# Mutating a minibinder against a diatom polyketide cyclase/dehydrase

Target, a polyketide cyclase/dehydrase from Bacillariophyta (possibly one domain of it): MAPCEVSATVRATPATIWSSCFEPMKWESWDPDLRELKDVSGPCDSGTTCTFAMNNGQDIPAELIDVRKNECLTFRGKAFFGTVKFEGNVLYRKIPNEEAISRIDYTFRLHGMLGGAVNLFQRDEVVHGTQGGLDNMVRLSEEAQRLN

Starting minibinder, 83 residues: SEGKTAARGLQALIDAIDSKYGDSFSEEQRERFDELSSEAESLIREIESAPESEQGALFDEAVERFMEIMALLAEVRADIAAQ

Computed backbone of the complex, before any changes:
Amino acid sequence: MAPCEVSATVRATPATIWSSCFEPMKWESWDPDLRELKDVSGPCDSGTTCTFAMNNGQDIPAELIDVRKNECLTFRGKAFFGTVKFEGNVLYRKIPNEEAISRIDYTFRLHGMLGGAVNLFQRDEVVHGTQGGLDNMVRLSEEAQRLN
Amino acid sequence: SEGKTAARGLQALIDAIDSKYGDSFSEEQRERFDELSSEAESLIREIESAPESEQGALFDEAVERFMEIMALLAEVRADIAAQ
């Protein structure tokens, strides 16, 4: 299953990226497919669970797996009796020897029996949503950085 | 329920395939697509009235028909690329 991998340089520190995009967990601010995060069990940390309330009306339970503040986070969920599985990973690191410039690497993987079909059939939609999410992370982070 | 939401999602995927590729089907491919879609849609309707405990198994059957639609779609996409 081919993941969608997108990246960008952003004029913001990892701390600003964290505070503008990931904690508090209001991820609808950057994920264009997400209407709302619901039922958030705790802070943005490994083991936290939530519900992705999607724009298409679907509610998908999800969990955070590998959260290291100012560095990375991983989220994953299952839908449709496990036939759709997704995993997202955001890595954000300061570029060495640069004043307040970071790189964001966003990887989104859709798999499972039906999820694999969506990735094959609707690949352009998957790429568009993933790239749109990255673009929003960059915009929010740079706006927040300028206000600091 | 998850089963009803999944069934509606699967129906929407079938409709999207027909909308996007239906004009590219040969007469034989159109007939086969309609047959598979009808079978999947019957299962989707059954989910709407089924107890939650049965919805997963019915959904799995509908997905099997959809995977045959996806195999058909792979054939259609190959035909388009060969043009």

The site was largely hydrophobic. One part comprised target F80 and F81, with the strand residues Q58 and T83 nearby. The other ran from target M113 through the helical residues L114, A117, V118, F121 and Q122. The binder covered both with helices 1 and 3.

All structures and binding outcomes were computed, and none was measured. Each candidate was made from the incumbent, the best design so far, and compared with it. Mutations always refer to the binder.

## E2Y

E2Y yielded a binder predicted to grip the target far less firmly than the incumbent. E2, at the start of helix 1, had hydrogen-bonded to the backbone of target F80 and F81 and rested against F81. The candidate could not be placed reliably, plausibly because tyrosine cannot reproduce a carboxylate's hydrogen bonds.

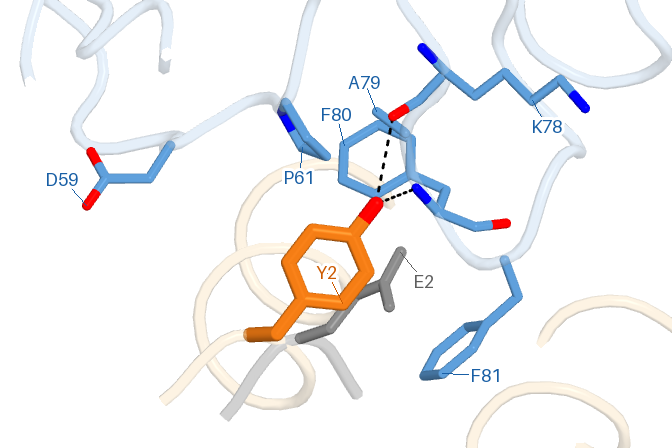
E2Y, with the old side chain in gray, the new one in orange and target residues, including A79, F80 and F81, in blue. Here and below, any dashes link polar atoms that lie close in one sampled model; only those that persist from model to model count as bonds in the text.

## A6V

The A6V form was predicted to perform far worse than the incumbent. A6 in helix 1 had sat against target F80 and F81, and with valine no dependable binding mode emerged. The space beside the two rings probably could not hold a branched side chain.

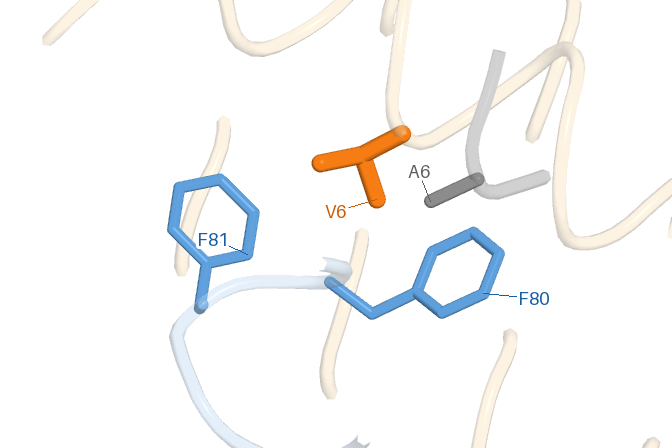
A6V with target F80 and F81.

## L13W/I17L/G56Y

For L13W/I17L/G56Y, predicted affinity fell relative to the incumbent. In helix 1, L13 had contacted target V118 and Q122, and I17 had met target F121. G56 in helix 3 had only grazed target F81. The new contacts were uncertain. Two added aromatic side chains may have crowded the interface, but no single mutation could be blamed.

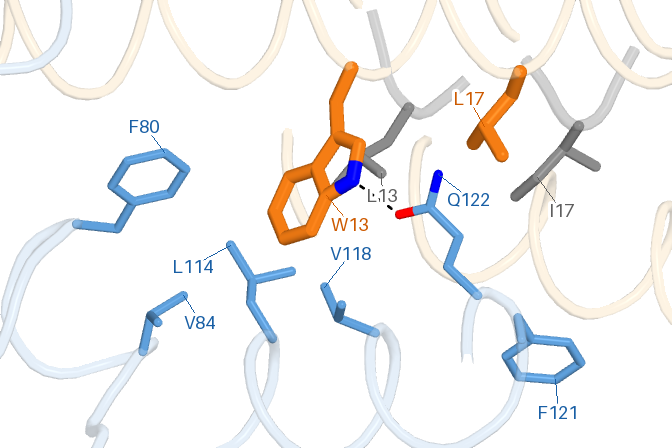
L13W and I17L with target residues including L114, V118, F121 and Q122.

## G3N

The G3N variant's modelled binding underperformed the incumbent by a wide margin. G3 in helix 1 had made only glancing contact with target F81, and the candidate had no well-defined position on the target. So slight a contact explained little, although glycine may have allowed the helix a close approach.

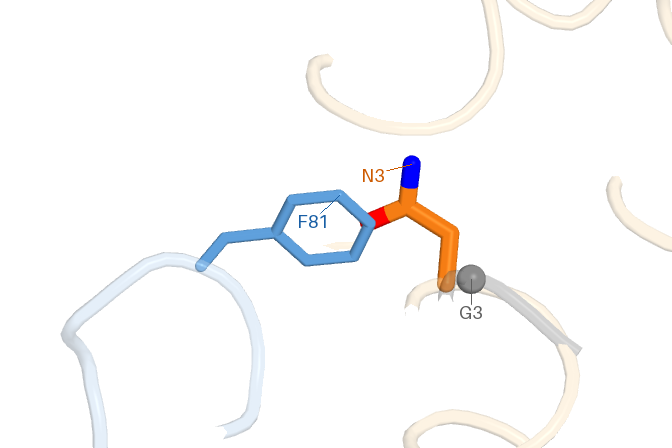
G3N, superimposed on the earlier design's pose, with target F81.

## E2M/A16L/F59D

E2M/A16L/F59D gave a binder expected to hold the target much less firmly than the incumbent. E2 had supplied backbone hydrogen bonds, A16 in helix 1 had touched target F121, and F59 in helix 3 had lain against target F80, F81 and T83. No reliable complex emerged. Losing the hydrogen bonds and placing a charge beside aromatic rings were both plausible costs, though neither was tested alone here.

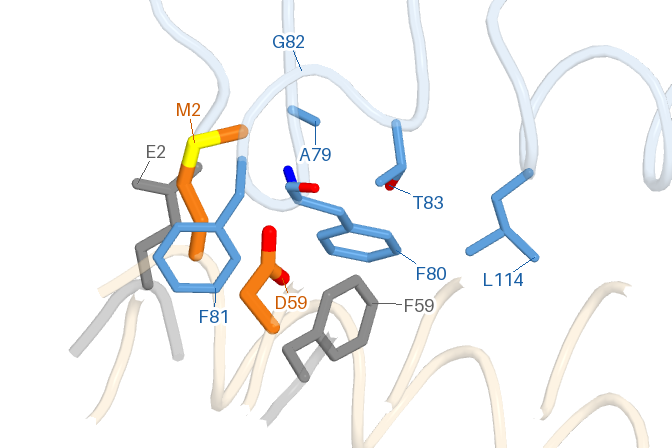
F59D and E2M, overlaid on the earlier design's pose, with target residues including F80, F81 and T83.

## A16Y/F66R/L72F

The A16Y/F66R/L72F form performed far worse than the incumbent in the prediction. A16 had contacted target F121. In helix 3, F66 had covered target L114, while L72 had no lasting target contact. The candidate's placement was unresolved. Charged arginine would be a poor partner for leucine, but the two new rings may also have contributed.

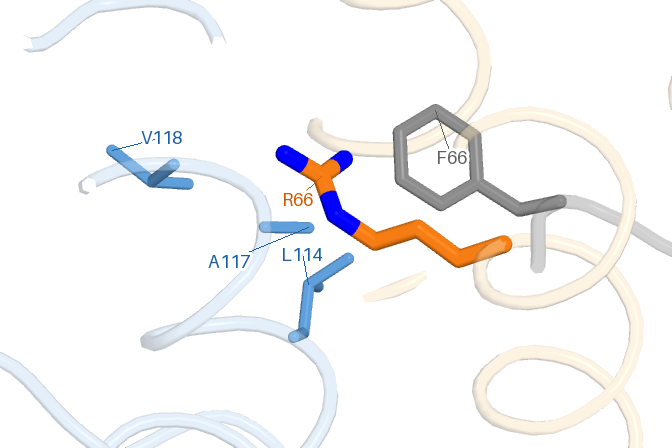
F66R, laid over the earlier design's pose, with target L114, A117 and V118.

## F66I

For F66I, computed affinity dropped below that of the incumbent. The F66 ring had pressed against target L114, and no trustworthy contacts could be assigned to its replacement. Isoleucine is also nonpolar, so the position appeared to need the reach or flat shape of phenylalanine as well.

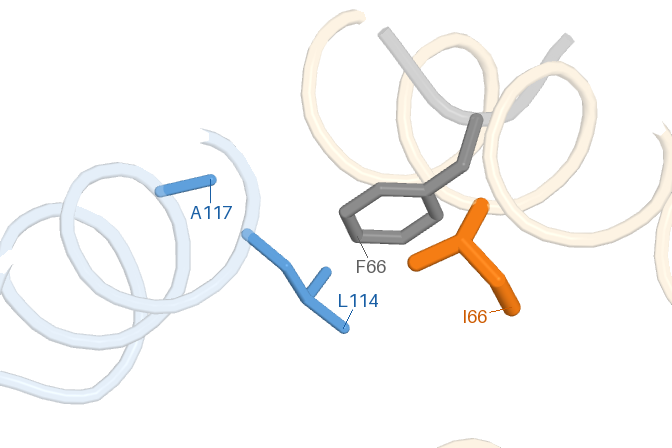
F66I with target L114 and A117.

## L10F

The L10F variant's predicted binding fell far short of the incumbent's. L10 in helix 1 had shared target L114 with binder F66, and the candidate found no convincing fit. A larger, rigid ring probably disrupted the close packing of the two leucines.

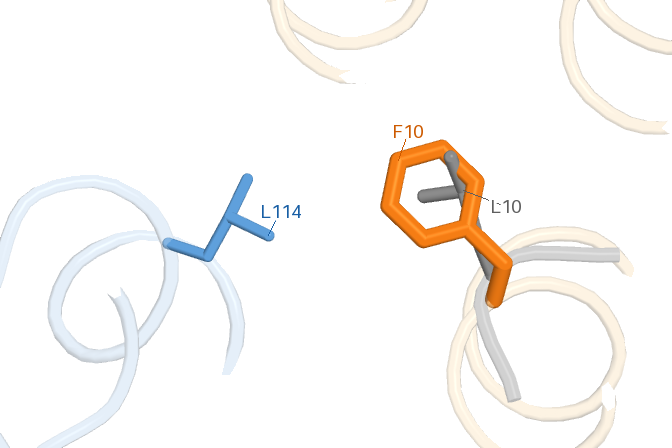
L10F with target L114.

## G3W

G3W produced a binder predicted to grip far less firmly than the incumbent. Glycine had just brushed target F81, and with tryptophan the binder's position became uncertain. Both a polar amide and a large aromatic had now fared badly here, suggesting little room for a side chain.

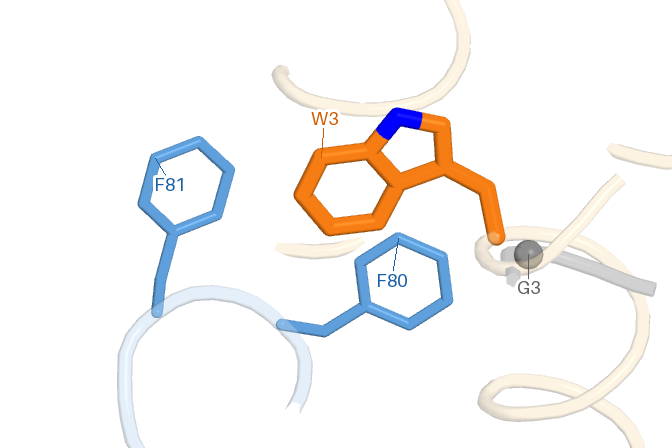
G3W with target F80 and F81.

## A6S

The A6S form was predicted to perform better than the incumbent and replaced it. Like alanine, serine nestled against target F80 and F81, so the contacts did not explain the gain. Together with A6V, the result suggested that small size mattered more here than hydrophobicity.

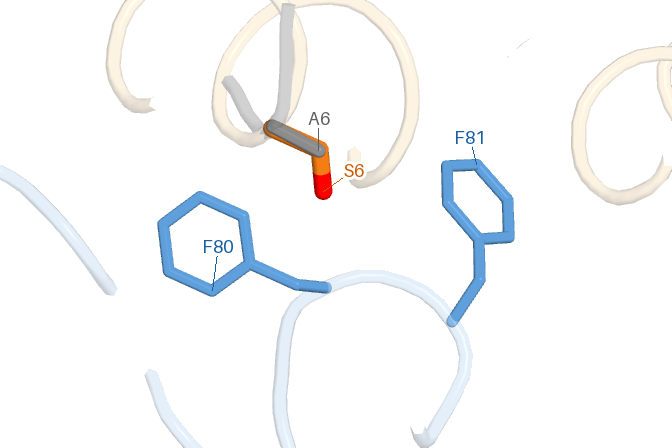
A6S with target F80 and F81.

## F66W

For F66W, predicted affinity fell sharply relative to the incumbent, which now carried A6S. The contact between F66 and target L114 gave way to an ill-defined complex. With both smaller isoleucine and larger tryptophan disfavored, this spot seemed closely matched to a phenyl ring.

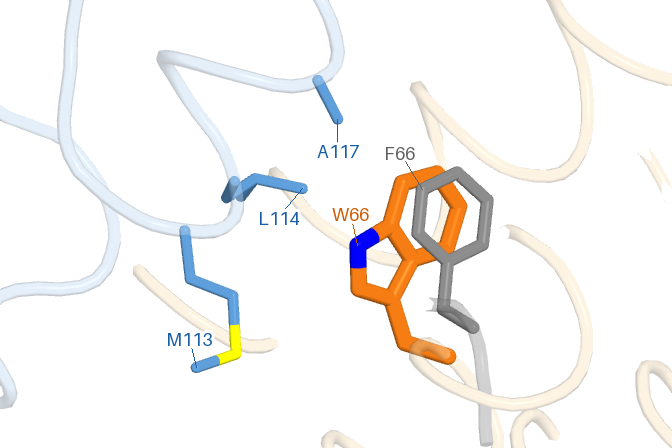
F66W with target M113, L114 and A117.

## D60M

The D60M variant's modelled binding outperformed the incumbent, and the mutation was kept. D60 in helix 3 had scarcely reached target T83, whereas methionine lay against both T83 and M113. A flexible, nonpolar chain probably suited these target residues better than a short, charged one.

Neighboring contacts also shifted. Binder L13 and F66 gained target A117, and binder V63 gained target L114. Binder L13, Q55 and F59 lost target L114, F81 and T83, respectively, so the benefit may have involved a wider repacking.

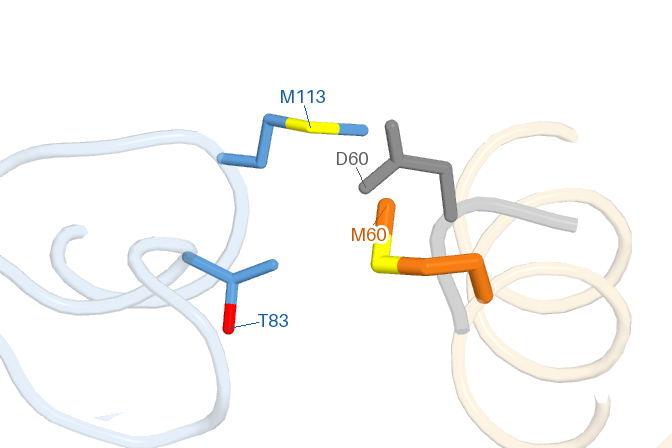
D60M with target T83 and M113.

## T5D/A12S/L13N

T5D/A12S/L13N yielded a binder expected to grip much less firmly than the incumbent. Along helix 1, T5 had contacted target N56 and Q58, A12 had skimmed target Q122, and L13 had fitted against target A117, V118 and Q122. The candidate could not be positioned with confidence. Making the well-packed L13 polar was a likely cost, although it could not be separated from the other mutations.

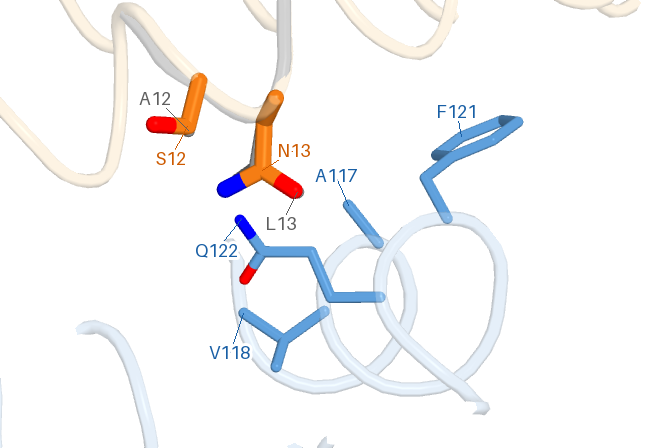
L13N and A12S, superimposed on the earlier design's pose, with target A117, V118, F121 and Q122.

## T5V

The T5V form was predicted to perform better than the incumbent and was carried forward. Valine kept the contact with target Q58 but not N56, and farther along the helix binder A16 regained target F121. Exchanging a hydroxyl for a methyl preserved the branched shape and may have improved packing on the nonpolar part of the glutamine.

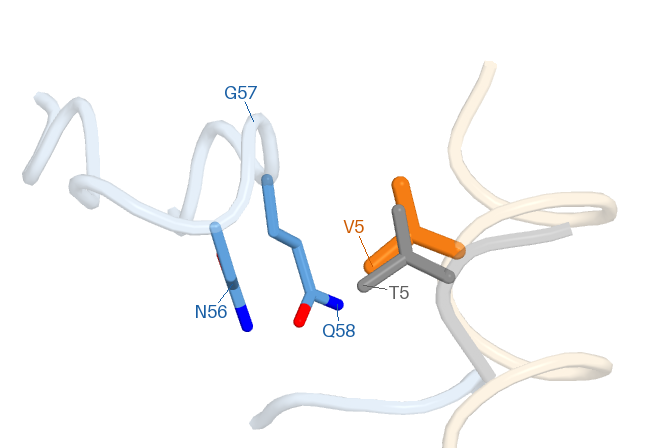
T5V with target N56, G57 and Q58.

## V63Y

For V63Y, computed affinity fell far below the incumbent's. V63 in helix 3 had contacted target L114, whereas tyrosine reached target T83 and M113. Binder M60 lost target M113, while binder L13 regained target L114. The ring apparently competed for the surface that M60 had occupied.

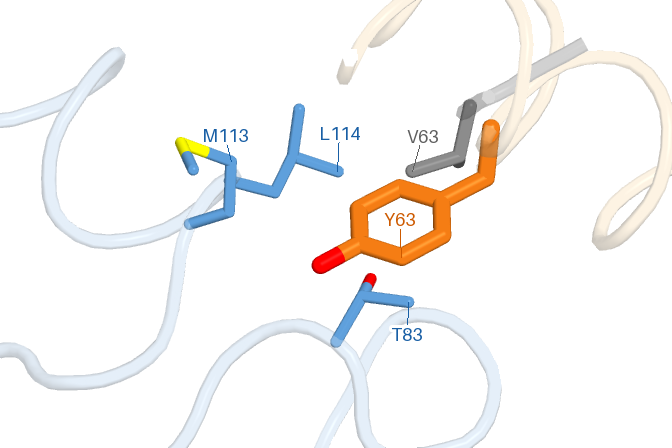
V63Y with target T83, M113 and L114.

## A12S/G56E/M70R

The A12S/G56E/M70R variant's predicted binding roughly paralleled that of the incumbent, which was retained. Two marginal contacts grew closer, as S12 hydrogen-bonded to target Q122 and E56 settled against target F81. In helix 3, however, M70 had rested on target A117, whereas arginine only grazed target M113. Binder A16 also lost target F121. The gains and losses may have cancelled.

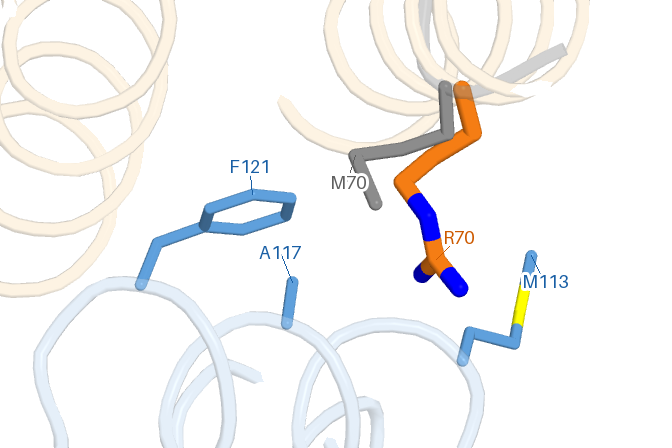
M70R with target M113, A117 and F121.

## F33W/G56E/L73V

F33W/G56E/L73V gave a binder predicted to grip more firmly than the incumbent, and all three mutations were kept. Position 33 in helix 2 had no steady target contact before or after. E56 again leaned on target F81, which glycine had hardly reached, while shortening L73 in helix 3 left only a faint contact with target F121. Packing by the glutamate's methylene groups may have helped, but no candidate isolated it.

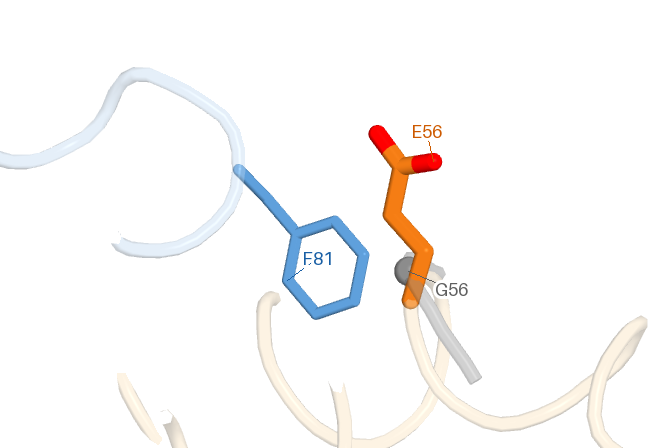
G56E with target F81.

## The T5V/A6S/F33W/G56E/D60M/L73V design

The best design overall had this sequence: SEGKVSARGLQALIDAIDSKYGDSFSEEQRERWDELSSEAESLIREIESAPESEQEALFMEAVERFMEIMALVAEVRADIAAQ

It was predicted to bind far better than the starting design, and its interface was modelled with confidence.

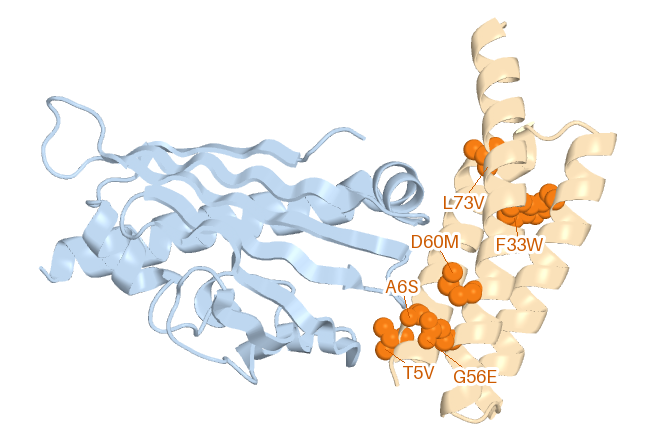
The final complex, with the target in pale blue, the binder in pale orange and side chains that differ from the start as orange spheres.

Around target F80 and F81, the predictions favored a close fit, with a hydrogen-bonding glutamate at binder position 2, glycine at 3 and a small serine at 6. Binder F59 and E56 added packing there, although neither was tested alone. On either side, nonpolar residues were preferred: valine at 5 against target Q58, and methionine at 60 against target T83 and M113.

Along the target's helical stretch, the favored surface was mostly hydrophobic. Binder L10, V63 and F66 surrounded target L114, and binder L13 met target A117, V118 and Q122. Binder M67 covered target M113, while binder A16, I17, K20, Y21 and M70 gathered around target F121.

The predictions argued against tyrosine at binder position 2, added bulk at 3, 10 and 63, branching at 6, and every replacement tried for F66. Polar or charged residues at 13 and 59 also appeared unfavorable, though that evidence came only from combined mutations.